Scientist: The starting design is a nanobody against a multidrug DMT transporter permease from Salinigranum, possibly just one domain of it.

Target: MRWLQSGLRRDICVIVAELDDPTGQQAKAALERHYDDRIRPKTFHGALDALVRDGFLSRRQDGLADRYALTDAGERRLLDQHAWVASATEALAERDDRERGDGAT

Starting nanobody: EVQLQASGGGLVQPGGSLRLSCAASGILAGIKLVSWYRQAPGKQREVVATIMKTGTTFYQDSVEGRFTISRDMAKNTVYLQMNSLKPEDTAVYFCNAVKSFLSGIEYWGQGTQVTVSS

In silico complex, binder last:
Amino acid sequence: MRWLQSGLRRDICVIVAELDDPTGQQAKAALERHYDDRIRPKTFHGALDALVRDGFLSRRQDGLADRYALTDAGERRLLDQHAWVASATEALAERDDRERGDGAT
Amino acid sequence: EVQLQASGGGLVQPGGSLRLSCAASGILAGIKLVSWYRQAPGKQREVVATIMKTGTTFYQDSVEGRFTISRDMAKNTVYLQMNSLKPEDTAVYFCNAVKSFLSGIEYWGQGTQVTVSS
């Protein structure tokens, strides 16, 4: 199984990590601010439901709204992505330094 | 603004132990995770161990069972206990703290050298 199937699902996991146990509406609002654009409710809630179904988020009821948290599996996938991006950008930065700087070092 | 100071490196024999410390100055509250990375000569920097804000820990396969990451919130310090050290653990070790995944805000400490040789 691919570790996350879409950019929207990946970004929802980032928002849930960022906000600590947000409601669906809080996560949607934060993600829309990040995108500077609206997300259709059916698209957003479909992605949220898929993340719960696939075991990357847990859902709990808190009064009138559900709250979401990363499961251990969700945390693992987010960490793997973070480490992968950090490795990839470090390699790119090192290549740029070689092209611009003194290659003797 | 958080500054990280890594310390505790040194020269040890194979099978020995070291404890690395990553002391944070400034605001450690709200940090999402802290990781230890290492970089051996001629190799890319790699993540070794991570502790999440939730307390969940993750380890690279090659160090699991030998290294333990922990934190002391009262001292704003994260530790890496390294036991059963091997020559392949020789590297400069760095600590990293992520404050925000969304904004890409993270902090890096200066490296501390660990050398395992007979």

How does it sit?

Colleague: Against a mostly helical surface. Numbering each chain sequentially, rather than by an antibody scheme, CDR2 covers the target's E75, R76 and L79 and forms a salt bridge to its D20. CDR1 and CDR3 meet the target's E18, and CDR3 also reaches its H82. All structures and outcomes here are computed, with no experimental check.

Scientist: With that as the template, is a candidate with S to V at position 100, in CDR3, predicted to bind more strongly?

Colleague: No, it appears to bind more weakly. Serine hydrogen-bonds to the target's E18, while valine can only rest against it. The binder's L102 also loses its backbone bond to E18, so the hydroxyl may help organize this loop.

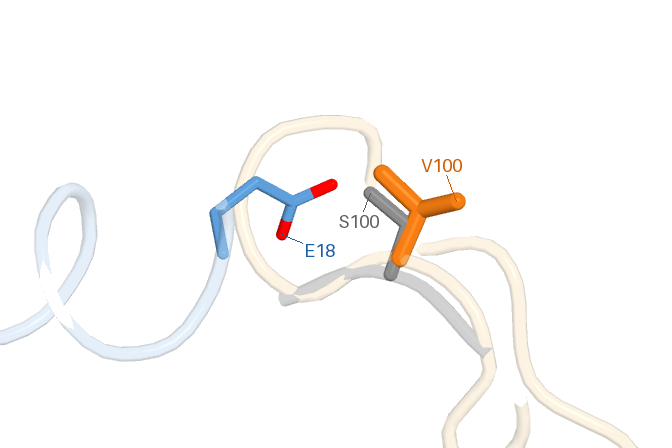
S to V at position 100 beside the target's E18, with the old side chain gray, the new one orange and target residues blue. In every panel, a dashed line is a polar contact in that particular model; the discussion ignores those that don't recur across predictions.

Scientist: Do K to R at position 53, in CDR2, and L to V at position 102, in CDR3, weaken the interaction?

Colleague: No, the predicted interaction is essentially unaffected. Arginine preserves the salt bridge to the target's D20. The shorter valine still touches the target's E18 and H34, but loses I15 and the backbone bond to E18. Neither swap is kept.

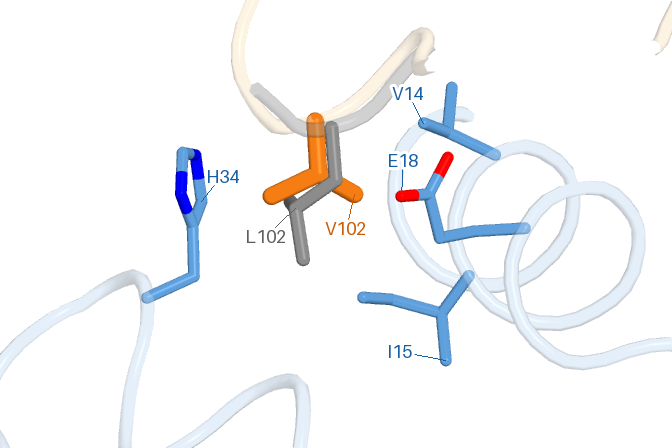
L to V at position 102, with the target's V14, I15, E18 and H34.

Scientist: Is the candidate with T to D at position 54, in CDR2, predicted to be the better binder?

Colleague: No, it is comparable, so the template stands. A hydrogen bond to the target's E75 gives way to like charges close together. New contacts from the binder's Y37 to the target's H82, A83 and A86 may compensate.

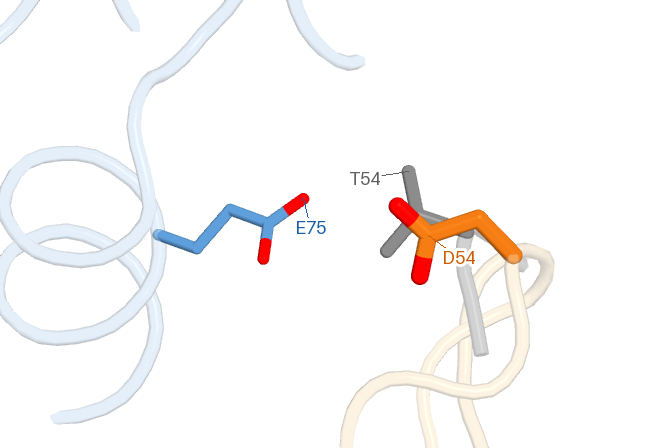
T to D at position 54, with the target's E75.

Scientist: Would L to F at position 33, in CDR1, and F to W at position 58, in CDR2, be worth keeping?

Colleague: Yes, predicted binding improves greatly, and this becomes the template. Leucine only grazed the target's L79, whereas F33 lies against L79 and H82. W58 keeps L79, trades the target's E75 and R76 for D80 and A83, and hydrogen-bonds to D80, which phenylalanine cannot do. The pose shifts, bringing the binder's framework Q44 to the target's S87, E90 and A91, while CDR3 loses some contacts. This candidate cannot separate the swaps' contributions.

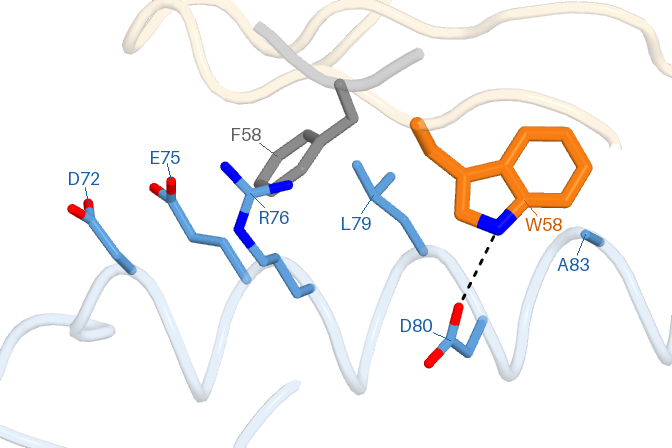
F to W at position 58, with the target's E75, R76, L79, D80 and A83.

Scientist: How does K to Y at position 32, in CDR1, affect affinity?

Colleague: Predicted affinity drops sharply. Lysine hydrogen-bonds to the backbone of the target's E18 and forms a salt bridge with D20; tyrosine just touches A17. The binder's K53 loses D20 too. This acidic patch probably favors a flexible, positive side chain.

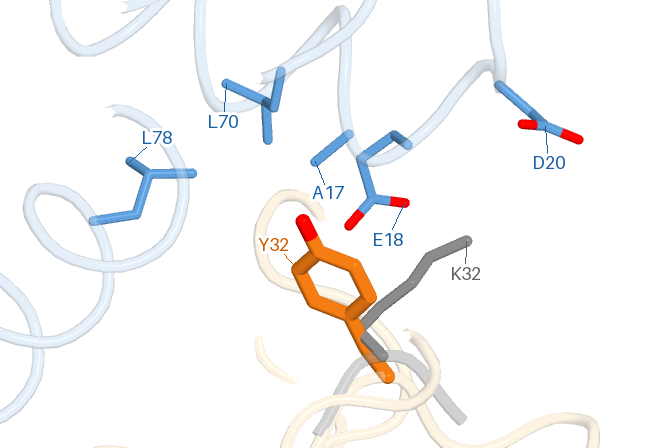
K to Y at position 32, with the target's A17, E18 and D20.

Scientist: With F to K at position 33 and S to A at position 100, would binding suffer?

Colleague: Yes, it is predicted to suffer. Lysine reaches the target's L79 but not H82, and alanine cannot hydrogen-bond to the target's E18. Either loss could be responsible.

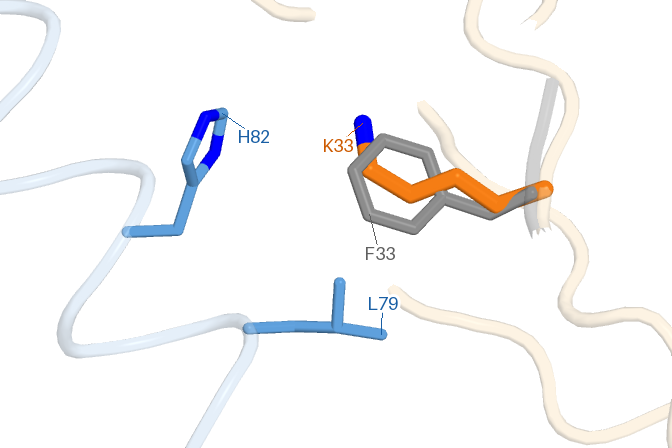
F to K at position 33, with the target's L79 and H82.

Scientist: Is a candidate with W to I at position 58 predicted to bind more strongly?

Colleague: No, it appears to bind far more weakly. Isoleucine touches the target's R76 and L79 but gives up A83 and the bond to D80. The pose shifts and the binder's Q44 loses its contacts, suggesting that tryptophan helps set the orientation.

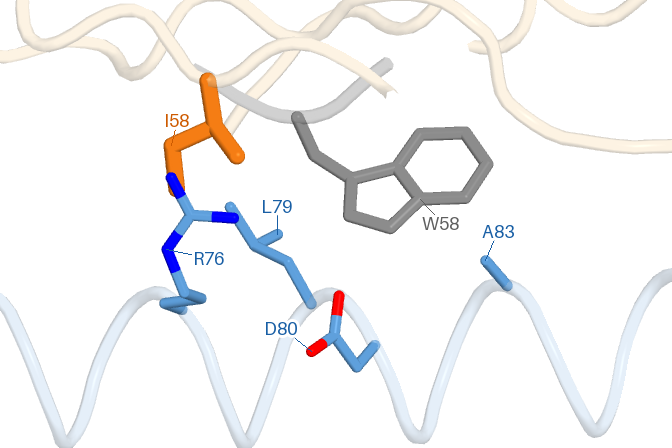
W to I at position 58, with the target's R76, L79, D80 and A83.

Scientist: Do F to Y at position 33 and T to V at position 50, in CDR2, weaken the interaction?

Colleague: Yes, the predicted interaction is much weaker. Tyrosine gains a hydrogen bond to the target's H82 but leaves L79, which valine only brushes where threonine sat against it. The pose moves as well. Poorer coverage of L79 is a plausible cause, though neither swap is isolated.

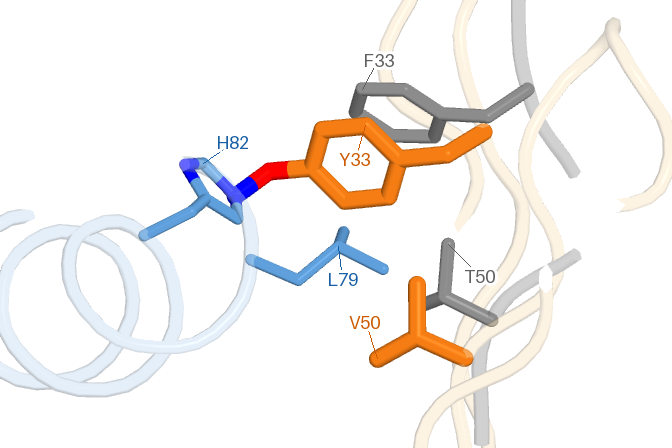
F to Y at position 33 and T to V at position 50, with the target's L79 and H82.

Scientist: Is the candidate with W to M at position 58 predicted to be the better binder?

Colleague: No, far worse. Methionine retains only the target's L79, losing D80 and A83, and the binder's Q44 lets go of the target's S87 and A91. As with isoleucine, hydrophobicity alone seems no substitute for a broad ring with a hydrogen-bond donor.

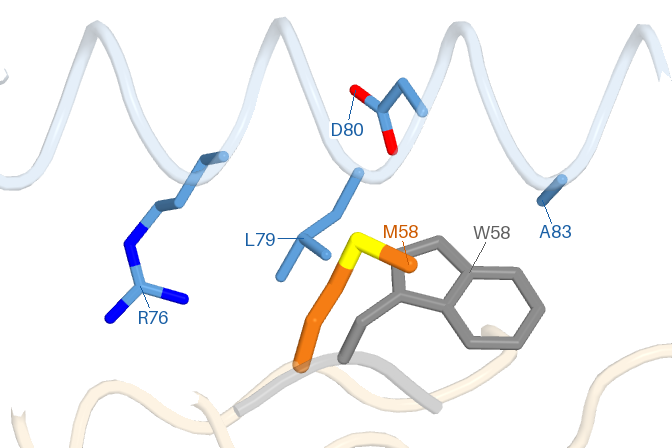
W to M at position 58, with the target's L79, D80 and A83.

Scientist: Would F to L at position 101, in CDR3, be worth keeping?

Colleague: Yes, predicted binding improves, making this the template. Leucine keeps the target's V14 and the backbone bond to E18, but drops phenylalanine's packing against A17 and E18. The binder's Q44 gains a bond to the target's S87, while its K32 loses D20. The smaller side chain may fit more easily, though the contacts don't clearly explain the gain.

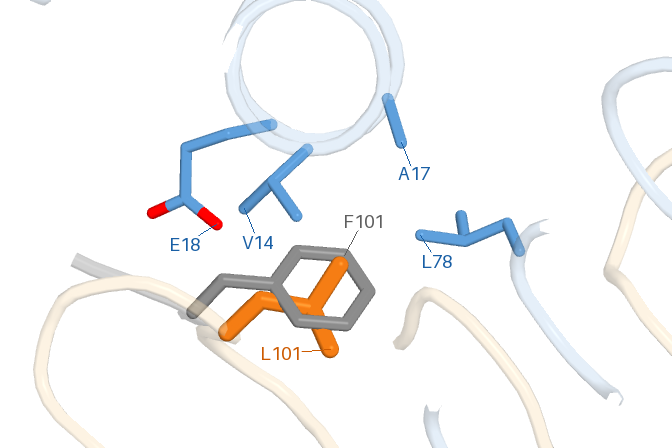
F to L at position 101, with the target's V14, A17 and E18.

Scientist: What does F to W at position 33 do to affinity?

Colleague: Nothing discernible in the prediction, so F33 stays. Tryptophan holds the target's L79 and H82 and adds L78. There seems to be room for a larger ring, but no reward.

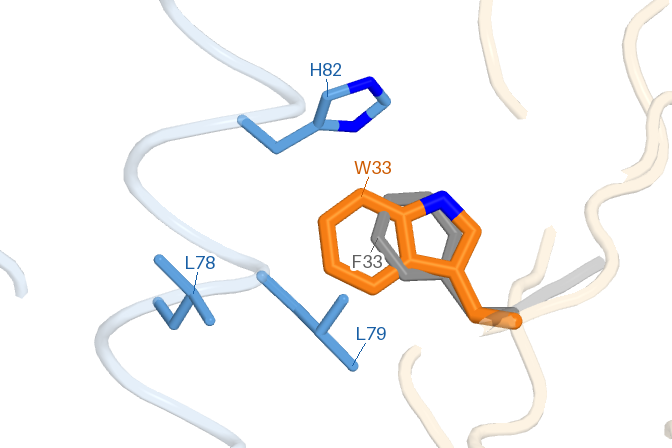
F to W at position 33, with the target's L78, L79 and H82.

Scientist: With T to I at position 56, in CDR2, would binding suffer?

Colleague: Yes, it is expected to suffer. Isoleucine touches the target's D72, E75 and R76 but cannot make threonine's hydrogen bond to E75. These charged neighbors probably prefer a hydroxyl to hydrocarbon.

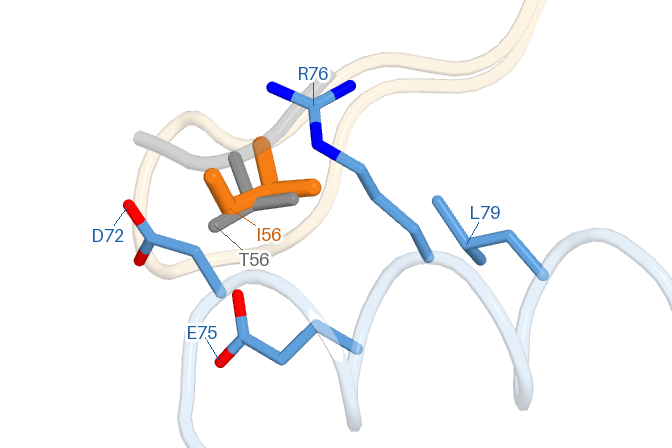
T to I at position 56, with the target's D72, E75 and R76.

Scientist: Is a candidate with F to I at position 33 and S to Y at position 100 predicted to bind more strongly?

Colleague: No, it appears to bind more weakly. Isoleucine still meets the target's L79 and H82, but tyrosine hardly reaches the target's E18, losing serine's bond. The binder's K32 loses its bond to the E18 backbone too. That suggests trouble around E18, without clearing the swap at 33.

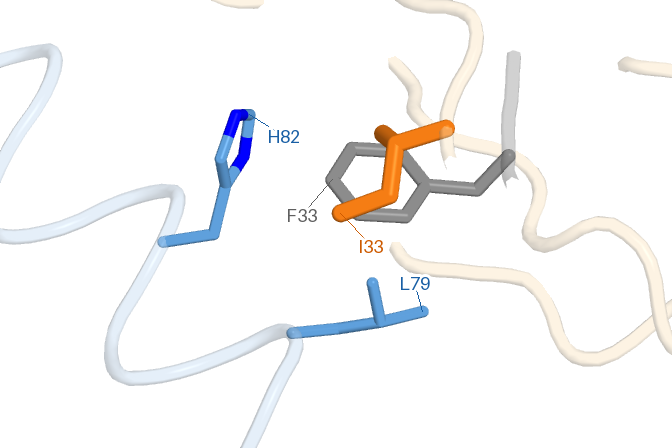
F to I at position 33, with the target's L79 and H82.

Scientist: Does L to Y at position 102 weaken the interaction?

Colleague: Yes, it is predicted to. Tyrosine keeps leucine's contacts with the target's I15, E18 and H34, bonds to the H34 backbone, and bonds through its own backbone to E18. The contacts alone don't explain the decline.

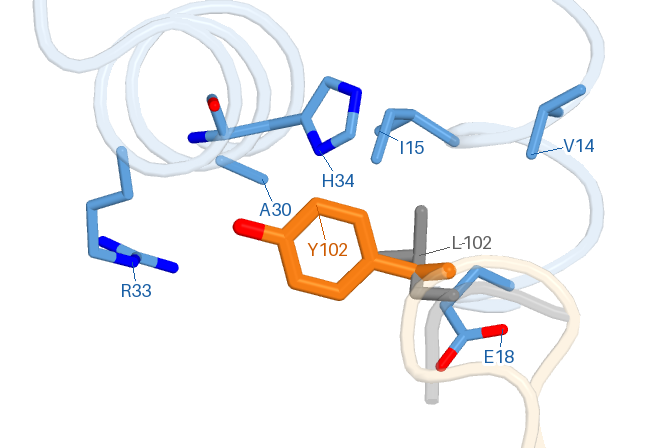
L to Y at position 102, with the target's I15, E18 and H34.

Scientist: Is the candidate with T to S at position 50 predicted to be the better binder?

Colleague: Yes, and it becomes the template. Serine still touches the target's L79. The binder's framework Q39 gains a hydrogen bond to the target's E94, and its L102 regains the backbone bond to E18. Removing a methyl group may let the surfaces settle together.

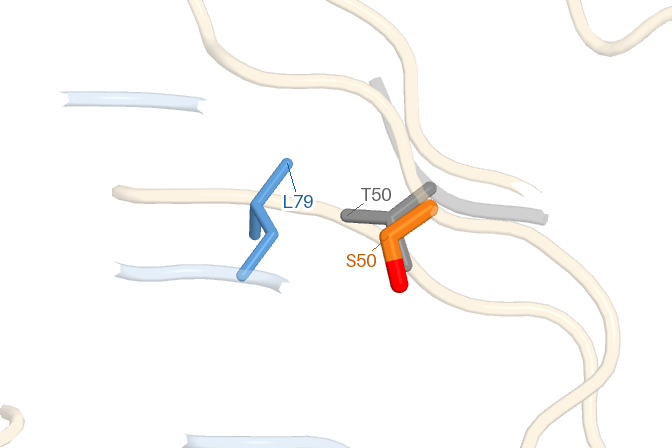
T to S at position 50, with the target's L79.

Scientist: Would T to D at position 56 and W to Y at position 58 be worth keeping?

Colleague: No, predicted binding declines. Aspartate replaces hydrogen bonds to the target's D72 and E75 with a like charge beside both. Tyrosine bonds to the target's E75 and touches R76 and L79, but abandons D80 and A83, and the pose shifts. Either swap could contribute.

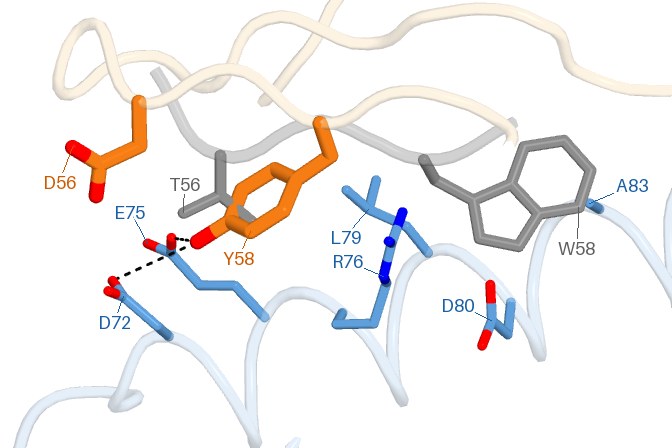
T to D at position 56 and W to Y at position 58, with the target's D72, E75, R76, L79, D80 and A83.

Scientist: Which design is best overall?

Colleague: The one carrying F33, S50, W58 and L101. It is predicted to bind far better than the start, with a confidently modelled interface.

Final nanobody: EVQLQASGGGLVQPGGSLRLSCAASGILAGIKFVSWYRQAPGKQREVVASIMKTGTTWYQDSVEGRFTISRDMAKNTVYLQMNSLKPEDTAVYFCNAVKSLLSGIEYWGQGTQVTVSS

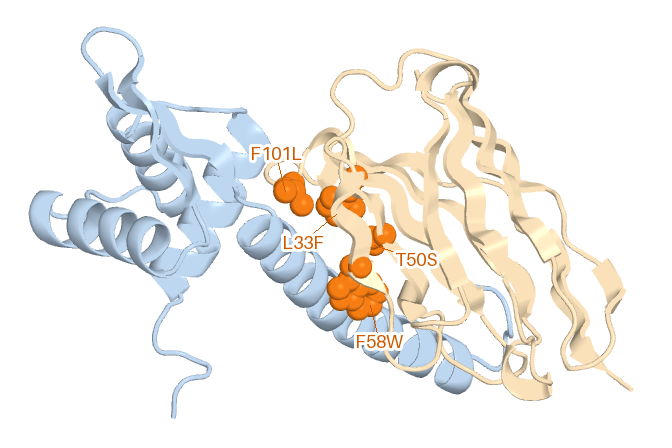
The final complex, with the target pale blue, the binder pale orange and side chains that differ from the start as orange spheres.

Scientist: So what does this target want from a binder?

Colleague: The predictions favor covering its L79 and H82 with phenylalanine or tryptophan at binder position 33, with a small serine at 50 also touching L79. Tryptophan at 58 has the clearest support, spanning the target's L79, D80 and A83. In that pose, the binder's framework Q39, Q44 and R45 meet the target's stretch from S87 to E94.

The acidic patches favor hydrogen-bond donors: the binder's K32 and S100 for the target's E18, and T56 for its D72 and E75. Leucines at 101 and 102 suit the target's V14 and I15 while their backbones bond to E18.

The predictions argue against shrinking 58, removing the hydroxyl at 56 or 100, and putting tyrosine at 32 or 102. Extra contacts alone do not assure better predicted binding.